# Designing an antibody Fv against Crammer

The target is Crammer, from Brachycera: MSLVSDEEWVEYKSKFDKNYEAEEDLMRRRIYAESKARIEEHNRKFEKGEVTWKMGINHLADLTPEEFAQRCGKKVPPN

The starting Fv, numbered sequentially along each chain: VH: QVQLVQSGPEVKKPGTSMKISCKASGFTDSLYFVQWVRQARGQRLEWIGWIFMENGDTNYAQKFQERVTITRDMSTSTAYMELSSLRSEDTAVYYCAALLYGYLSFQYWGQGTLVTVSS VL: DIQMTQSPSSLSASVGDRVTITCRASQSISNELNWYQQKPGRAPKLLIYAEGLKASGVPSRFSGSGSGTDFTLTISSLQPEDFATYYCQQFSDRTITFGQGTKLEIK

Modelled complex:
Amino acid sequence: MSLVSDEEWVEYKSKFDKNYEAEEDLMRRRIYAESKARIEEHNRKFEKGEVTWKMGINHLADLTPEEFAQRCGKKVPPN
Amino acid sequence: QVQLVQSGPEVKKPGTSMKISCKASGFTDSLYFVQWVRQARGQRLEWIGWIFMENGDTNYAQKFQERVTITRDMSTSTAYMELSSLRSEDTAVYYCAALLYGYLSFQYWGQGTLVTVSS
Amino acid sequence: DIQMTQSPSSLSASVGDRVTITCRASQSISNELNWYQQKPGRAPKLLIYAEGLKASGVPSRFSGSGSGTDFTLTISSLQPEDFATYYCQQFSDRTITFGQGTKLEIK
């Protein structure tokens, strides 16, 4: 079950130029919903002064941790 | 409060190795990267590599690939960066910085560790 | 790799001036462009991150804007404590790239 509305999901995909086949769309929407929950928890801490920066929704919000890790610096190809 | 505390300054001879630590505290989970960056006097910041604290995966800049090893100890939440075959041009302040999953900015920085390589 | 070019390399200005520092990417990047302030002998400090958000404690006189290839950091009324070097930084295309820095000197 998704924690985000159809309208929000369509808006996210449009804003970040995302286009997915049906099976992938379902997976990406689920990842996005999980990211949104983490963002809301973090931002509650920001409002309380427990962290020093605020999270926003960005084009990476529908990536798994593994996919995100692959974007954090250029991997050197093996020999 | 999230904090990164680095080990103290080092003076090394060329051809030796150095290993510096970065102890993390205040994180609520392990879904973050410890990045290593250095800055020689008057120079721009230079990325060395990262470690993902959750699983220990690493990635190194090509310039450093043959000489750098980044590790972590989950029991102490500490990342380590070792640079071998030191040269005088490796003299710099070395910083660790944290980057949370999903965000591409260095939100938290260590205080820096001066490593001086001289005869 | 994407090159980040900052302009100017250095700048002298007076207290109260409006200062604009630019960062140009060699190709279009996402809005994940960050600005850091670094004072001598200190670690860089995050000022502006994704979508122009300010880190905690950053004065309202600092703002970031831009998209695509052109990004700016603006200080609307320069203060003496703003003497520092400013860096932009991006993560697009699986690379981590910093600009060469802009040294801001206060008259």

All structures and binding outcomes here come from computation, not measurement.

## CDR-H3 and its surroundings

Carrying heavy-chain F52G and G102A plus light-chain Y49F, the complex is predicted to be far less stable than with the starting design, our reference until something beats it. Heavy-chain position 52, in CDR-H2, loses its packing on target P65, and position 102, in CDR-H3, loses its backbone hydrogen bond to target N58. The light-chain framework residue gives up target W53 and a hydrogen bond to the K54 backbone, settling against G56 and N58. The pose also shifts, and no single mutation can be blamed.

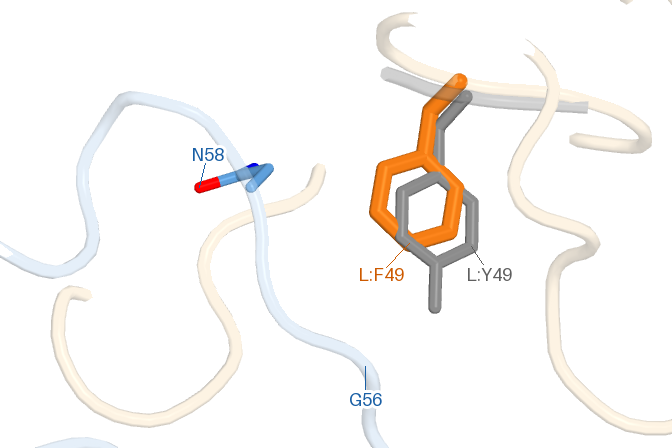
Light-chain Y49F near target G56 and N58, with the old side chain gray, the new one orange and target residues blue. The close-ups each come from a single predicted structure, whose polar contacts are dashed; the text goes by what most predictions agree on, which may be fewer bonds.

The heavy-chain G102I variant is predicted to bind far more weakly than the reference. Glycine hydrogen-bonds through its backbone to target N58, while isoleucine yields no reliable pose. The loop plausibly needs glycine's small size or unusual backbone freedom.

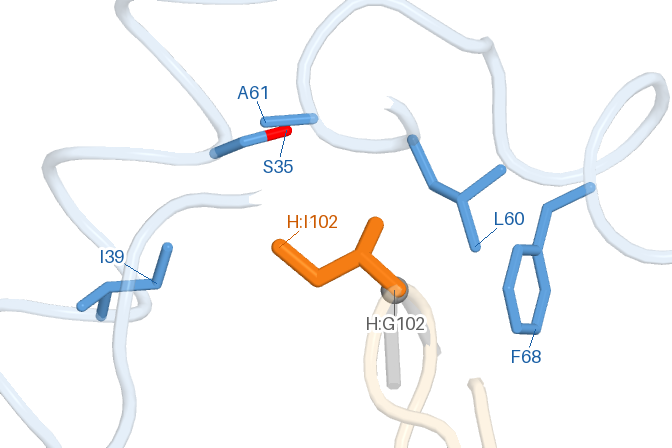
Heavy-chain G102I with target S35, I39, L60, A61 and F68.

Heavy-chain G102W and Q107L with light-chain S56Q, placed in the reference, shift predicted binding sharply for the worse. Heavy-chain W102 lies against target R38 instead of bonding to N58, and heavy-chain L107 keeps little of glutamine's contact with target W53. Light-chain Q56 gains contacts, including target F46 and W53, but in the shifted pose heavy-chain Y101 leaves target R38 and heavy-chain Y103 loses its bond to target G56. New contacts apparently cannot offset a disturbed CDR-H3.

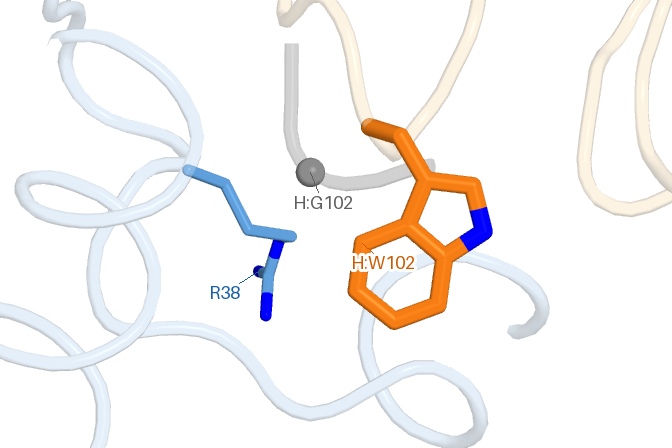
Heavy-chain G102W beside target R38.

The heavy-chain Y103W mutation decreases predicted affinity. Tyrosine rests against target W53 and M55 and hydrogen-bonds to the G56 backbone. Tryptophan extends that packing to target I39 and G56 but lacks the hydrogen bond, suggesting that a well-placed polar group matters more here than added surface.

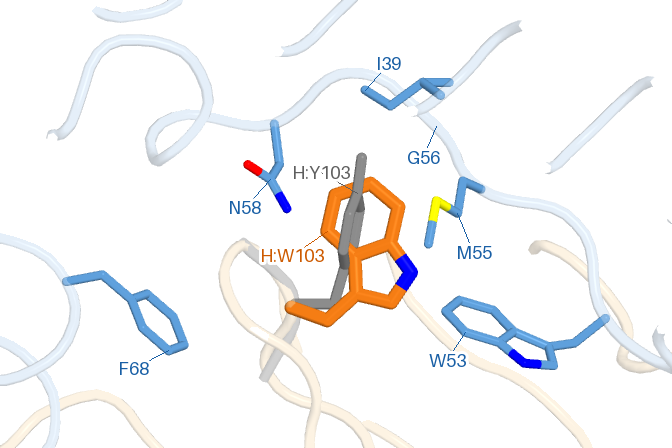
Heavy-chain Y103W among target I39, W53, M55 and G56.

With heavy-chain L104Q, the modelled complex is less stable than the reference. Leucine sits against target L60 and F68, whereas glutamine keeps only L60. The pose moves, and heavy-chain W50 and N59 lose hydrogen bonds to the target backbone at C72 and G73. A polar amide probably suits this hydrophobic patch poorly.

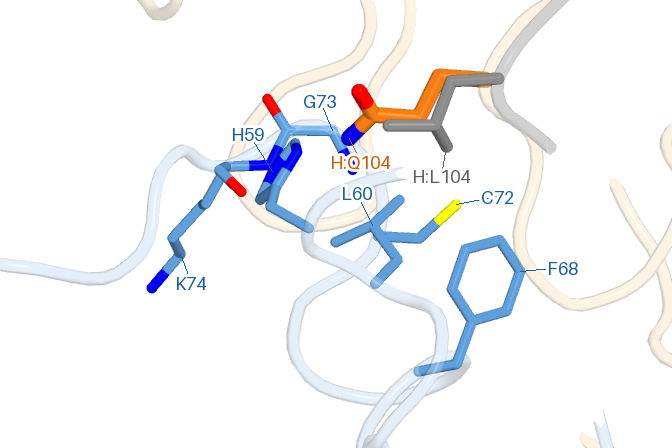
Heavy-chain L104Q with target L60, F68, C72 and G73.

## CDR-L3 and the middle of CDR-H3

The light-chain R94S variant is predicted to bind more strongly, and it becomes the reference. Arginine makes a backbone-to-backbone hydrogen bond with target K74. Serine only grazes target G73 and K75, but heavy-chain W50 now packs against target K74. Removing a long, positive side chain near two target lysines may ease repulsion or crowding.

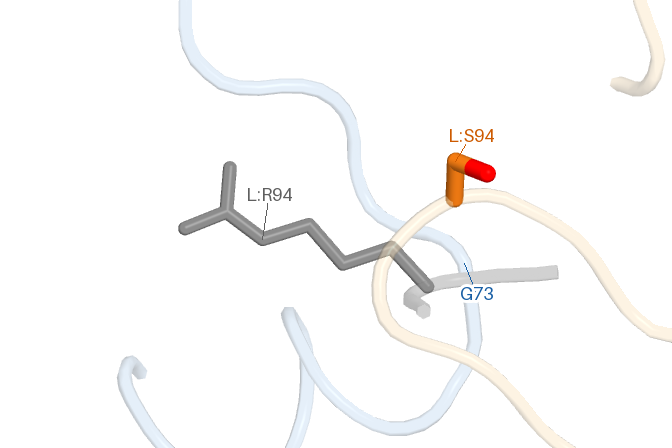
Light-chain R94S beside target G73.

Heavy-chain L104I, introduced into this new reference, shifts computed binding very unfavorably. Leucine here contacts target L60, F68 and R71, while isoleucine merely brushes L60, and heavy-chain L99 also comes away from target F68. Taken with the glutamine result, this suggests that the site needs leucine's shape as well as its hydrophobicity, since isoleucine branches closer to the backbone.

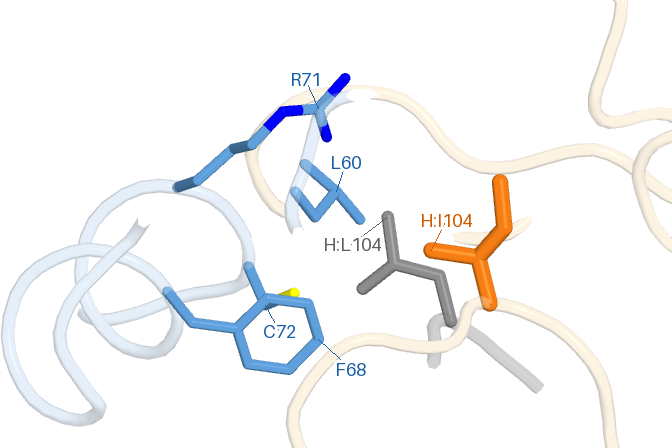
Heavy-chain L104I with target L60, F68, R71 and C72.

The heavy-chain Y101E mutation greatly lowers predicted affinity. Tyrosine lies against target R38, T64, P65 and F68 and hydrogen-bonds to the L63 backbone. Glutamate might seem a natural partner for that arginine, but the variant has no dependable pose, probably because a charge cannot replace the ring's broad packing.

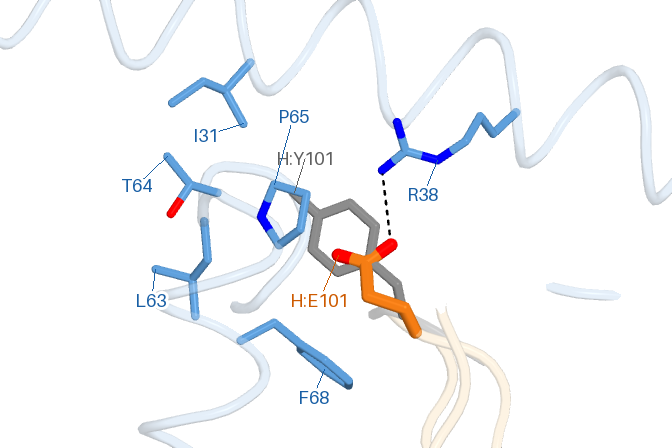
Heavy-chain Y101E among target R38, L63, T64, P65 and F68.

Carrying heavy-chain G102Y, the complex is predicted to be much less stable than the reference. Glycine's backbone bond to target N58 gives way to an uncertain pose, as with isoleucine. Both single substitutions point to a position with little room for a side chain.

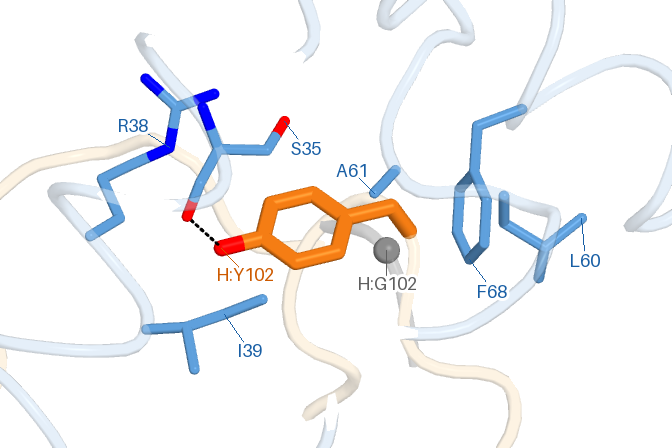
Heavy-chain G102Y with target S35, R38, I39, L60, A61 and F68.

For the light-chain I96S variant, computed binding is far weaker than for the reference. This CDR-L3 isoleucine packs against target C72, and with serine the binder cannot be placed with confidence. A small polar residue may remove hydrophobic support for that contact or for the loop itself.

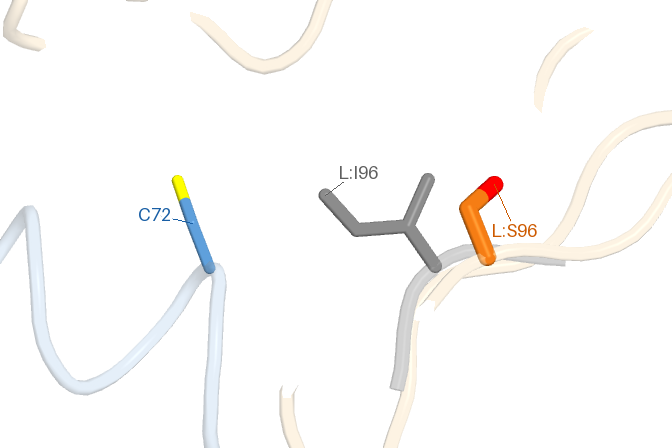
Light-chain I96S beside target C72.

## CDR-H1 and CDR-L3 along the target helices

Putting heavy-chain L31I into the reference moves predicted binding steeply downward. The CDR-H1 leucine leans on target R38, whereas isoleucine makes no lasting target contact. Arginine's long side chain offers a packing surface that isoleucine may not reach, though this loss alone hardly explains so large an effect.

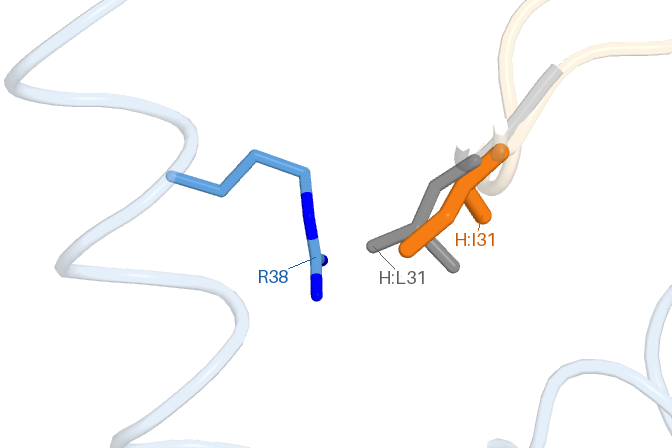
Heavy-chain L31I beside target R38.

The light-chain D93Y mutation leaves predicted affinity about the same. Aspartate skims target Q70, R71, G73 and K74, while tyrosine packs against Q70 and R71. The closer contact brings no evident net benefit, so the reference keeps aspartate.

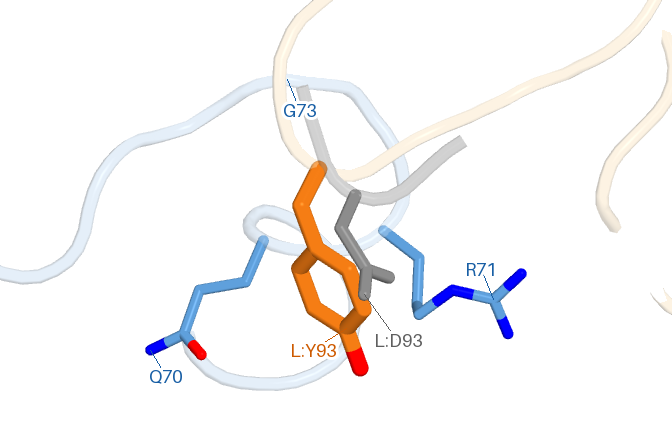
Light-chain D93Y with target Q70, R71 and G73.

## Around target T52 and W53

With heavy-chain Q107H, the modelled complex is more stable, and this variant becomes the reference. Both residues pack against target W53, so the contacts do not explain the gain. Histidine's flat ring may simply fit the indole better. The earlier leucine made little contact here, although it came with other mutations.

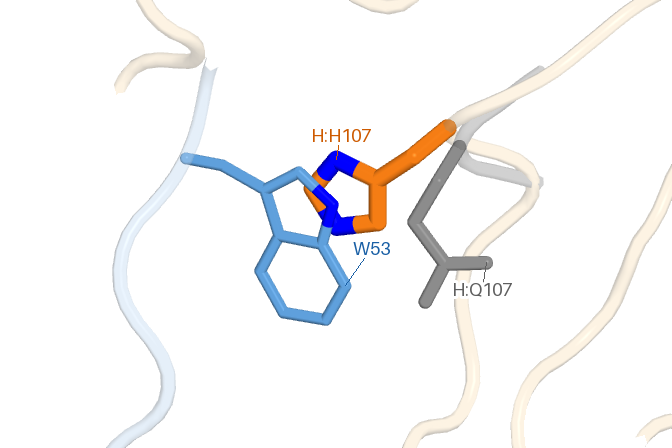
Heavy-chain Q107H beside target W53.

The variant combining heavy-chain D57V with light-chain E32D and S56Y is expected to bind less strongly than the reference. Heavy-chain V57 removes a negative charge near target E66 but finds no consistent contact. Light-chain position 32 touches target H59 only lightly either way, and light-chain Y56 stays against target T52 but loses serine's hydrogen bond to its backbone. Heavy-chain packing on target K45, R71 and C72 also diminishes. These losses may outweigh any charge relief, but the mutations cannot be judged separately.

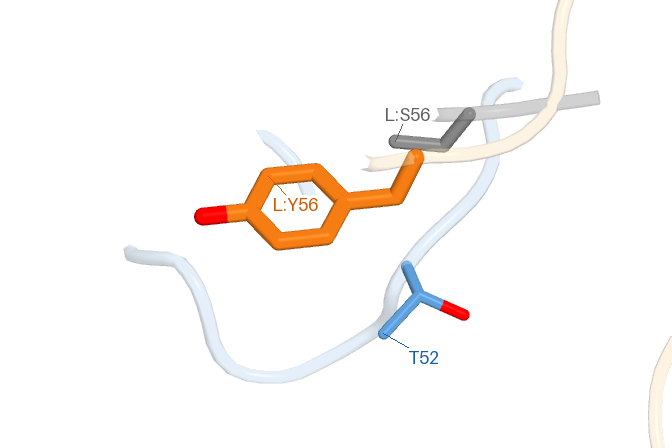
Light-chain S56Y beside target T52.

Heavy-chain L99M and L100Y with light-chain A55Q, added to the reference, shift predicted binding favorably, and all are kept. Heavy-chain M99 retains leucine's contacts with target F68 and C72, while heavy-chain Y100 reaches beyond target W53 to H42 and M55. Light-chain Q55 lightly touches target T52 and W53, where alanine had no regular contact. Heavy-chain Y108 also moves its hydrogen bond from target W53 to the T52 backbone. The wider aromatic packing is an appealing explanation, but no variant isolates it.

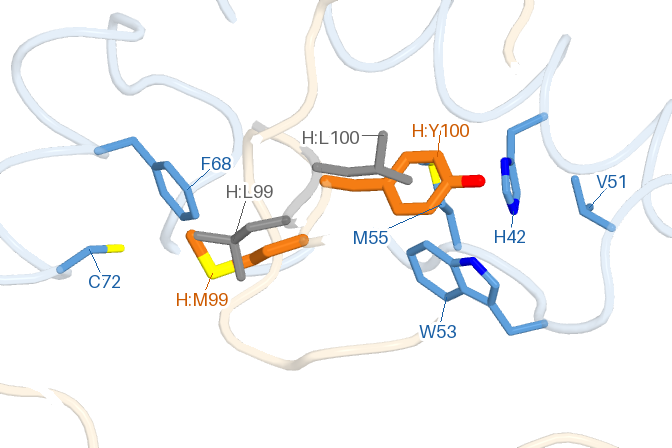
Heavy-chain L100Y and L99M with target H42, W53, M55, F68 and C72.

## The interface as a whole

The best design carries heavy-chain L99M, L100Y and Q107H with light-chain A55Q and R94S. It has a confidently modelled interface and is predicted to bind far better than the start.

Its sequence: VH: QVQLVQSGPEVKKPGTSMKISCKASGFTDSLYFVQWVRQARGQRLEWIGWIFMENGDTNYAQKFQERVTITRDMSTSTAYMELSSLRSEDTAVYYCAAMYYGYLSFHYWGQGTLVTVSS VL: DIQMTQSPSSLSASVGDRVTITCRASQSISNELNWYQQKPGRAPKLLIYAEGLKQSGVPSRFSGSGSGTDFTLTISSLQPEDFATYYCQQFSDSTITFGQGTKLEIK

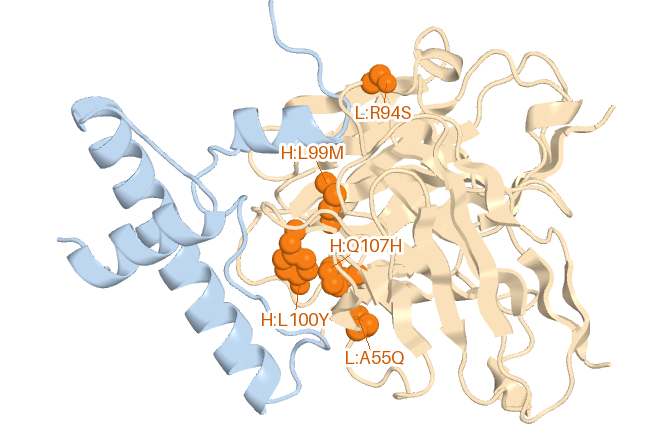
The final complex, with the target pale blue, the binder pale orange and side chains that differ from the start as orange spheres.

The predictions favor a preserved heavy-chain CDR-H3 core. That means Y101 spanning target R38 and F68, glycine at 102 bonding to target N58, tyrosine at 103 bonding to target G56, and leucine at 104 against target L60 and F68. They also favor keeping two hydrophobic supports, heavy-chain L31 on target R38 and light-chain I96 near target C72.

The predicted gains lie around that core. Near target W53, the models favor histidine at heavy-chain 107 and, as a set, heavy-chain M99 and Y100 with light-chain Q55. Near target K74, they prefer a small, neutral serine to arginine at light-chain 94.

On the heavy chain, the predictions argue against bulk at 102, an acid in place of the ring at 101, trading the hydrogen bond at 103 for size, a polar residue at 104, and treating isoleucine as interchangeable with leucine at 31 or 104.